The target is a TNase-like domain-containing protein from the Patescibacteria group.

Target sequence: MGDFSQGIYSVSKTPTPLTPISTSTPPRVESLIVTRVVDGDTIVVLINGVSEKVRLIGVDTPETVDPRKAVQCFGKEASMFAEDLLLNNAVRLEADASQDNRDKYGRLLRYVFLENGSTNNMLINKEIISEGYGHEYTYRIPYKYQNDFKNAEQIAREAQKGLWANEACGFNNMK

Starting minibinder sequence: MTDDKDDYLERRIYFILQAYAEEEGLDEDEFLMSEEDEKLFEELMENPEIVRKVLKEYPYGEGYYEAYKEIIKELSQ

Structure prediction before any mutation:
Amino acid sequence: MGDFSQGIYSVSKTPTPLTPISTSTPPRVESLIVTRVVDGDTIVVLINGVSEKVRLIGVDTPETVDPRKAVQCFGKEASMFAEDLLLNNAVRLEADASQDNRDKYGRLLRYVFLENGSTNNMLINKEIISEGYGHEYTYRIPYKYQNDFKNAEQIAREAQKGLWANEACGFNNMK
Amino acid sequence: MTDDKDDYLERRIYFILQAYAEEEGLDEDEFLMSEEDEKLFEELMENPEIVRKVLKEYPYGEGYYEAYKEIIKELSQ
Repeated sequence: MGDFSQGIYSVSKTPTPLTPISTSTPPRVESLIVTRVVDGDTIVVLINGVSEKVRLIGVDTPETVDPRKAVQCFGKEASMFAEDLLLNNAVRLEADASQDNRDKYGRLLRYVFLENGSTNNMLINKEIISEGYGHEYTYRIPYKYQNDFKNAEQIAREAQKGLWANEACGFNNMK
Repeated sequence: MTDDKDDYLERRIYFILQAYAEEEGLDEDEFLMSEEDEKLFEELMENPEIVRKVLKEYPYGEGYYEAYKEIIKELSQ
């Protein structure tokens, strides 16, 4: 009547296999290099030898410098913020099952996580909003982090970060 | 590619429609695309110069409700 080790043995040892967790052997597909920043909400990553445009879910940034368009306030700053964080860095892309895989322009719709050296990956989509470089943006259907991003925008506005500062843009600039 | 122009216009129109809906009493978290809103959206996508003309008088992130009213006036003429 003393087979306690058999019961305990079969429960505690099997459920912690190394296989269900993303491997310590890095999947090359998930660790992707950002090769270009198009603007504050659009980047290019190299996936299996192919350059893919990625549109950041839930983010809208001011228009960047375009000789065919008027430059919007803070557009260059938003692009430079994204570039400083992302260019030539490794990222992980996360899809959202509630959203299409690609938009009608062929860009991948993704969340972008920065993967340099830390176990706590930064969600770049949110960081752009939190630091005051863009708006939360919802296209038709609420996305996974919608409420979190809307809250981040409200906090950034109240803290007058980035483009929300009184001196940055628009009529809110009294001087 | 060259589709960035249409994407920017699309996002501006969404903000305009959303600002109008919010001012008329919908929660800003609500996303409303009525049949009438979809028709208006498509009409504005076909008339980008009206949208751009009106929006250039407003800074980024501001004035979408006022822009809506001005765009409707332009479309009525």

Every structure and outcome here is a computational prediction, untested by experiment.

## Design 1: K5E

Q: Lys5, in the binder's first helix, rests against the target's Arg68, putting like charges close together. What happens when K5E reverses its charge?

A: Computed binding stays about the same, and the starting design remains the current lead. Glu5 forms a salt bridge with target Arg68 and touches Lys69, while binder Pro59 meets target Phe171. The new charge pair may only just repay the cost of shedding water.

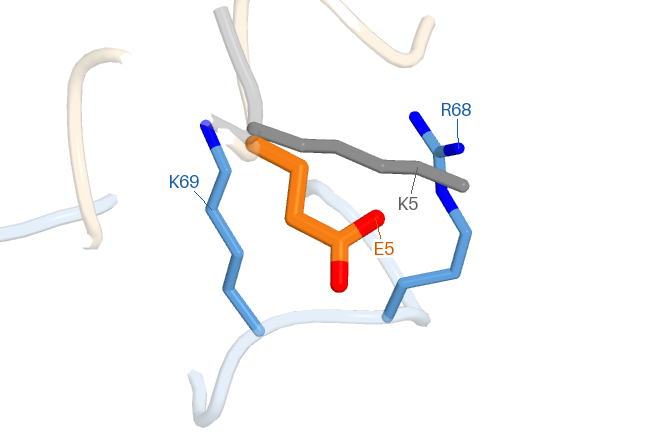
K5E beside target Arg68 and Lys69, with the old side chain in gray, the new one in orange and target residues in blue. In every panel, a dashed line is a polar contact in that particular model; the discussion ignores those that don't recur across predictions.

## Design 2: D6L

Q: Binder Asp6, also in the first helix, lies against target Tyr105. How does the hydrophobic replacement D6L fare beside that ring?

A: It ranks worse and is dropped. The binder cannot be placed reliably, so contacts offer no explanation. Perhaps this position prefers a polar side chain.

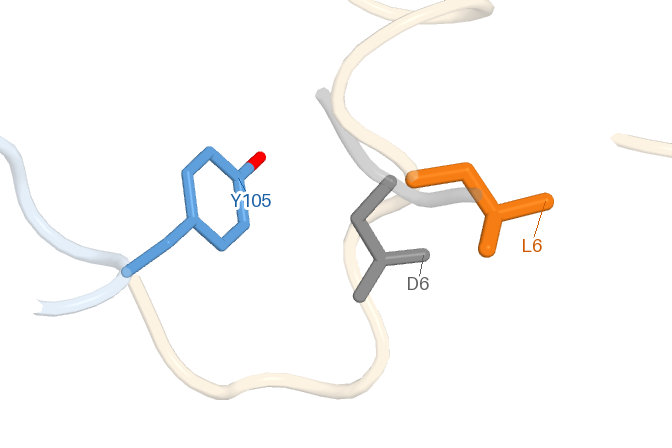
D6L near target Tyr105, with the variant laid onto the earlier design's pose.

## Design 3: Y8N

Q: Tyr8, in the same binder helix, touches target Glu63 and Gln72 and hydrogen-bonds to the latter. What does Y8N, a smaller polar side chain, do?

A: The mutation is predicted to impair binding, so Tyr8 stays. The pose is uncertain, but asparagine is plausibly too short to cover the target loop as the ring does.

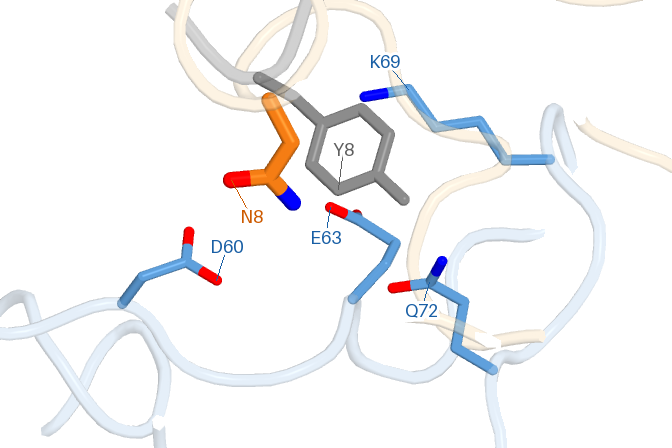
Y8N overlaid on the earlier design's pose, with target Asp60, Glu63, Lys69 and Gln72.

## Design 4: D6R and D29N

Q: Binder Asp6 touches target Tyr105, and Asp29, in the binder's second helix, lies against target Lys150 in a salt bridge. What follows from combining D6R and D29N?

A: The pair outperforms the start in silico and becomes the current lead. Arg6 still touches target Tyr105, Asn29 only grazes target Lys150, and binder Pro59 gains contact with target Phe171. These contacts do not clearly explain the gain, and neither mutation can take sole credit. Reducing the negative charge of this acidic binder may help.

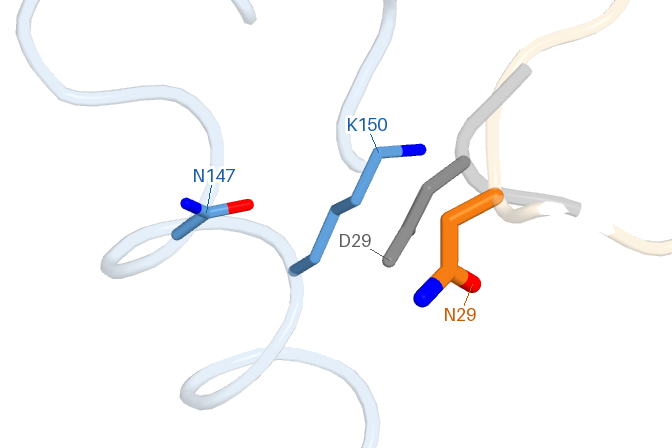
D29N with target Asn147 and Lys150.

## Design 5: D3P

Q: Asp3, early in the binder's first helix, also leans on target Tyr105. Does the rigid ring introduced by D3P make a difference?

A: The ranking hardly moves, and the current lead keeps Asp3. Pro3 preserves the contact, while binder Tyr60 gains a hydrogen bond to the backbone of target Thr61 and loses touch with Gln72. Proline is probably tolerated because a helix's first turn does not need its backbone to donate helical hydrogen bonds.

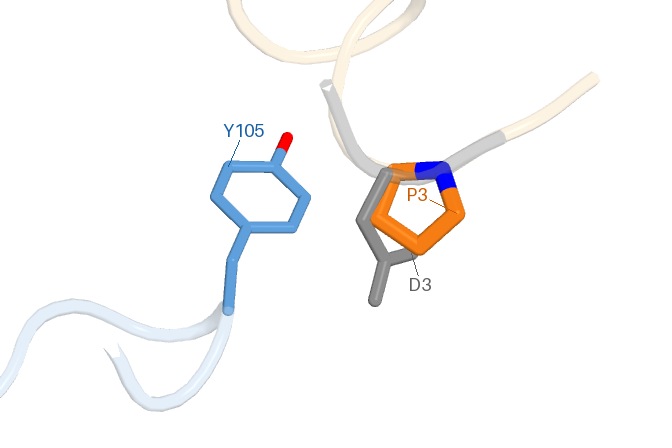
D3P next to target Tyr105.

## Design 6: R11K and Y60F

Q: Arg11, in the binder's first helix, forms salt bridges with target Asp41 and Asp60, touches Tyr137 and sits near Arg55. The binder's loop residue Tyr60 hydrogen-bonds to the side chain and backbone of target Asp60, nestling among Thr61, Pro62, Gln72, His135 and Leu163. How do R11K and Y60F fare together?

A: Computed binding goes down sharply, and neither is kept. No dependable pose emerges. Lysine lacks arginine's broad, forked tip, and phenylalanine lacks tyrosine's hydroxyl, so either could disrupt the bonding around target Asp60.

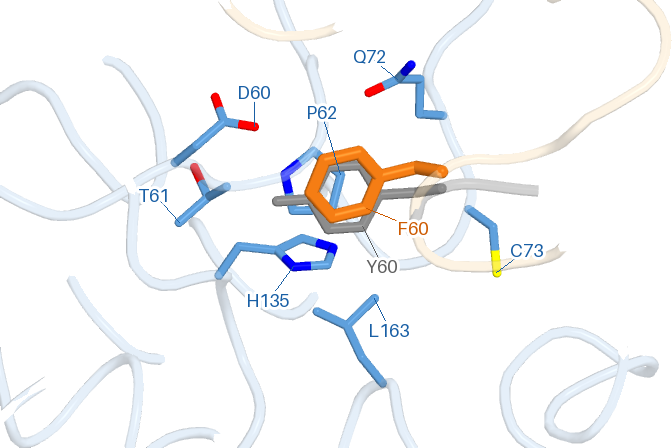
Y60F among target Asp60, Thr61, Pro62, His135 and Leu163.

## Design 7: Y14N

Q: Tyr14, in the binder's first helix, lies against target Tyr137 and Tyr139 and hydrogen-bonds to the backbone of Arg140. What comes of trading its ring for a small amide with Y14N?

A: This design is expected to be a much stronger binder and becomes the current lead. Asn14 touches and hydrogen-bonds to target Tyr137. Binder Asn29 now meets target Pro142 and hydrogen-bonds to Gln146, and binder Leu32 reaches target Arg140. Removing the bulky ring seems to let the second helix settle against the target.

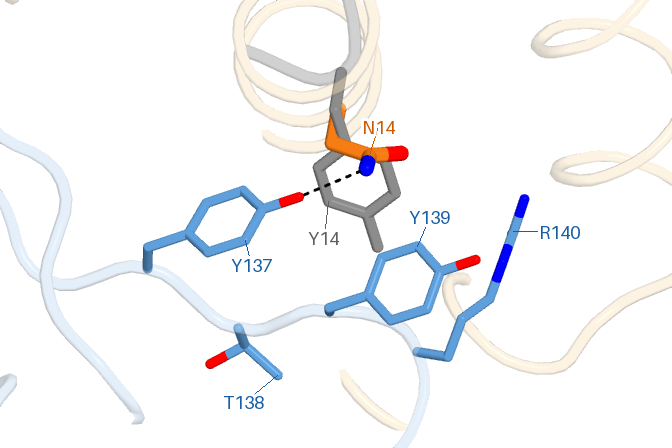
Y14N with target Tyr137, Thr138, Tyr139 and Arg140.

## Design 8: D3M and Y60H

Q: Binder Asp3 touches target Tyr105, while binder Tyr60 bonds to target Asp60 and fits against the surrounding residues. Where do D3M and Y60H leave the design?

A: It ranks far worse, and the current lead stands. Its placement on the target is unclear. Histidine may be too short to reproduce tyrosine's hydrogen bonds, although Met3 could share the blame.

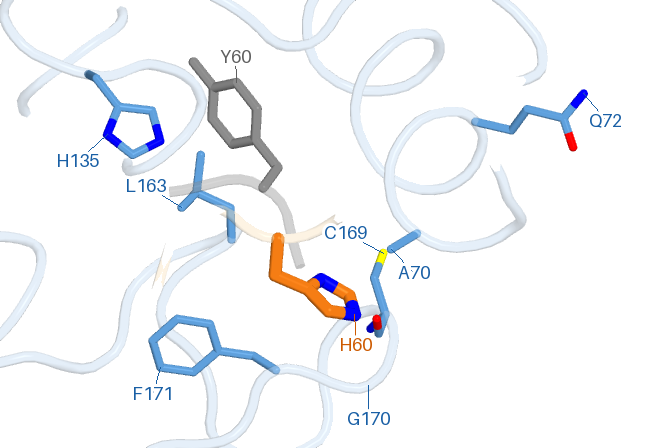
Y60H with target residues including Gln72, His135, Leu163 and Phe171.

## Design 9: R11A and F41L

Q: Binder Arg11 pairs with target Asp41 and Asp60, whereas Phe41, in the binder's third helix, only brushes target Arg140. What is the effect of R11A with F41L?

A: The design underperforms in silico and is set aside. Ala11 still touches target Tyr137 but makes no salt bridges, and Leu41 has no lasting target contact. The pose shifts: binder Glu10 gains a hydrogen bond to target Tyr139, and binder Asn14 bonds to the backbone of target Thr138 in place of Tyr137. The lost salt bridges are the likeliest cause, though R11A is not tested alone.

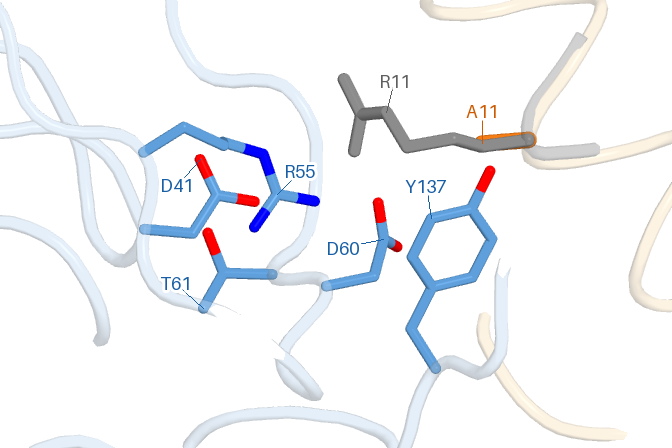
R11A with target Asp41, Arg55, Asp60, Thr61 and Tyr137.

## Design 10: Q18D

Q: Gln18, in the binder's first helix, makes only glancing contact with target Lys150. What happens when Q18D puts a negative charge there?

A: A much weaker binder is expected, so Gln18 stays. Without a trustworthy pose, contacts cannot say why. Aspartate is shorter and a poorer helix former than glutamine, and either property might outweigh attraction to the lysine.

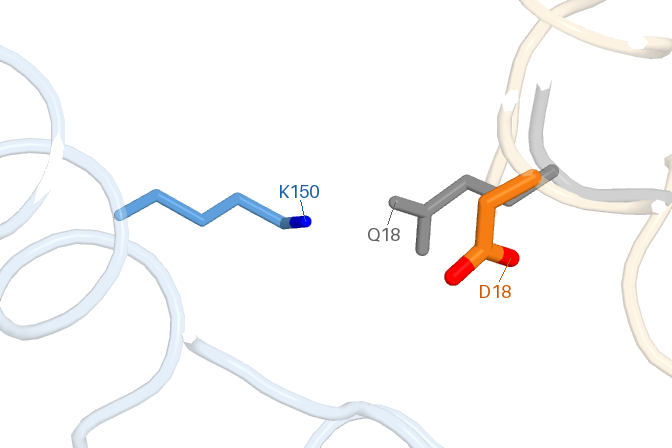
Q18D near target Lys150, superimposed on the earlier design's pose.

## Design 11: E38L

Q: Glu38, in the binder's third helix, forms a salt bridge with target Arg140. How does the nonpolar E38L compare?

A: It ranks far worse and is not carried forward. Leu38 scarcely reaches target Arg140, and the binder shifts. Its Asn14 loses the hydrogen bond to target Tyr137, and its Leu32 parts from target Arg140. The salt bridge probably helps hold the pose.

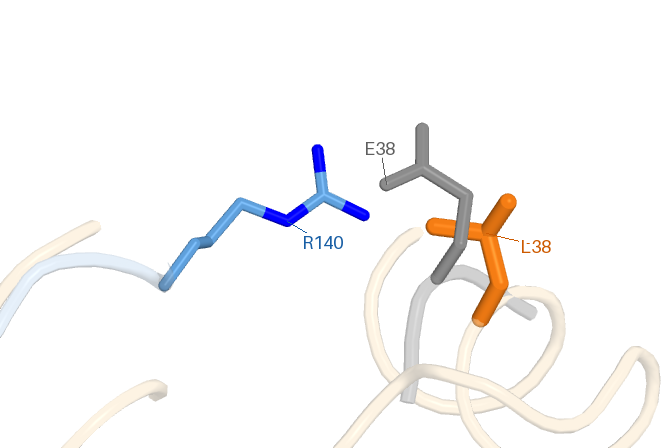
E38L beside target Arg140.

## Design 12: E38W

Q: Aromatic rings can stack against arginine. What if E38W offers target Arg140 a large ring in place of binder Glu38's salt bridge?

A: Computed binding goes down steeply, and the current lead retains Glu38. Trp38 does lie against target Arg140, but the pose moves and binder Leu32 again loses that residue. Together with E38L, this suggests that position 38 needs charge more than bulk.

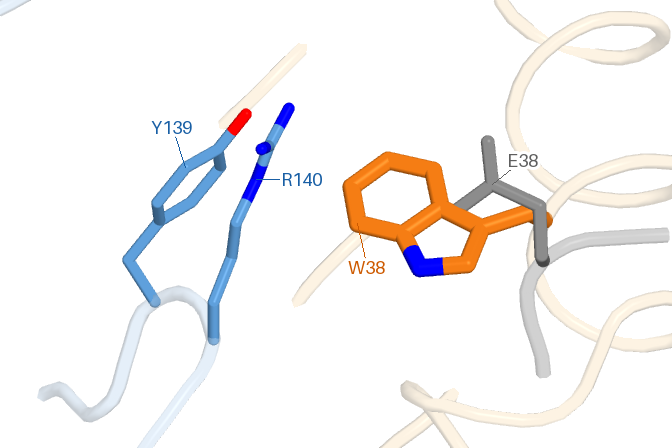
E38W with target Tyr139 and Arg140.

## Design 13: D37Y

Q: The neighboring binder residue, Asp37, also forms a salt bridge with target Arg140. What does a ring do here, with D37Y?

A: The mutation is predicted to improve binding, and this design becomes the current lead. Tyr37 rests against target Arg140, binder Lys56 meets target Arg68, and binder Asn14 moves its hydrogen bond from target Tyr137 to the backbone of Tyr139. With binder Glu38 already supplying a countercharge, packing against the arginine may be worth more than another acid.

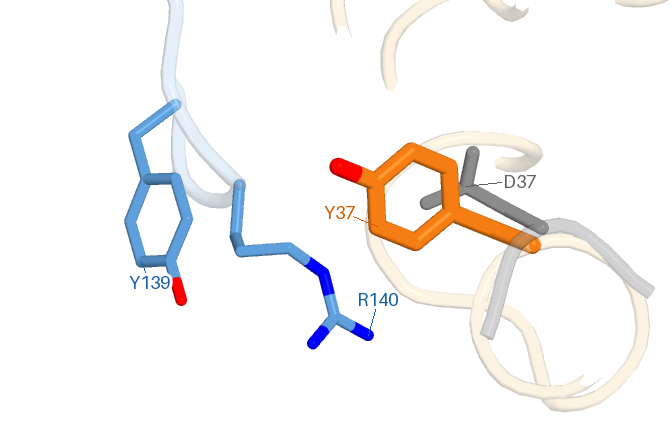
D37Y beside target Tyr139 and Arg140.

## Design 14: Y37L and L55F

Q: Binder Tyr37 lies against target Arg140, and Leu55, in the binder's fourth helix, skims target Arg68. What do Y37L and L55F change?

A: The design ranks about level with the current lead, which stays in place. Leu37 still contacts target Arg140, and Phe55 grazes target Gln72. Binder Asn14 switches its hydrogen bonding to target Tyr137 and Arg140. Binder Leu32 loses its backbone bond to target Arg140, and binder Lys56 leaves target Arg68. Position 37 may need only a packing surface, aromatic or not, unless the mutations offset each other.

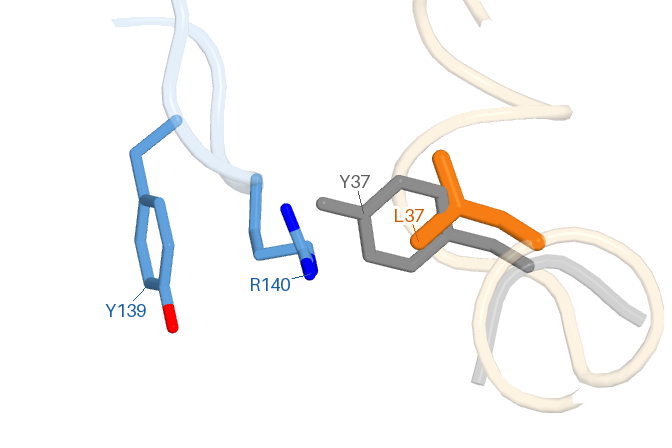
Y37L with target Tyr139 and Arg140.

## Design 15: L32V and Y60H

Q: Leu32, in the binder's second helix, touches target Thr138 and Arg140, bonding to the latter through its own backbone. Binder Tyr60 still hydrogen-bonds to target Asp60. How do L32V and Y60H perform?

A: They underperform badly in silico and are discarded. Val32 keeps only its packing against target Arg140. His60 touches target Pro62 and His135 but makes no bonds to Asp60, and binder Asn14 loses its bond to target Tyr139. Every design replacing binder Tyr60 ranks far worse, which implicates that residue, although each carries another mutation.

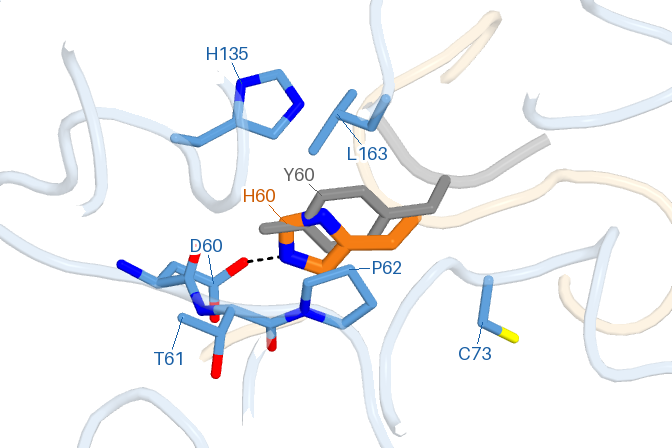
Y60H among target Asp60, Thr61, Pro62, His135 and Leu163.

## The overall best

Design 13 ranks best, and far better than the start. It carries D6R, Y14N, D29N and D37Y, and its interface is predicted with confidence.

Final sequence: MTDDKRDYLERRINFILQAYAEEEGLDENEFLMSEEYEKLFEELMENPEIVRKVLKEYPYGEGYYEAYKEIIKELSQ

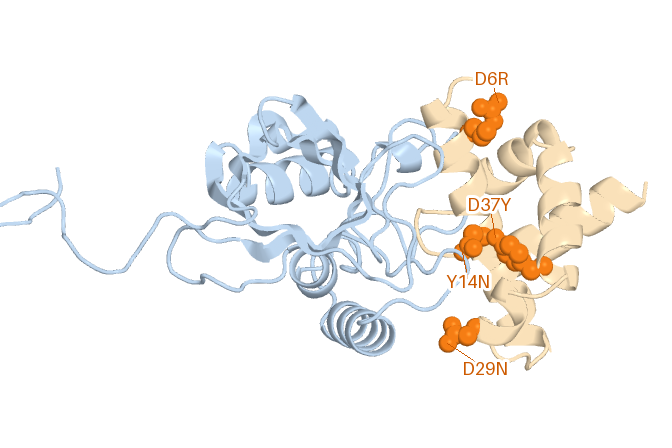
The final complex, with the target in pale blue, the binder in pale orange and side chains that differ from the start as orange spheres.

## What this target wants

The predictions favor a binder that surrounds target Asp60, with salt bridges from Arg11 and Arg12, aromatic packing from Phe15 and hydrogen bonds from Tyr60. Along the binder's first helix, they prefer arginine or aspartate to leucine at position 6, tyrosine to asparagine at 8, and glutamine to aspartate at 18.

Around the target loop from Tyr137 to Arg140, they favor a small polar residue at binder position 14, an acid at 38, and packing side chains such as Leu32 and Tyr37. They argue against restoring the bulky tyrosine at 14, making 38 hydrophobic or, on less direct evidence, replacing binder Arg11 or Tyr60.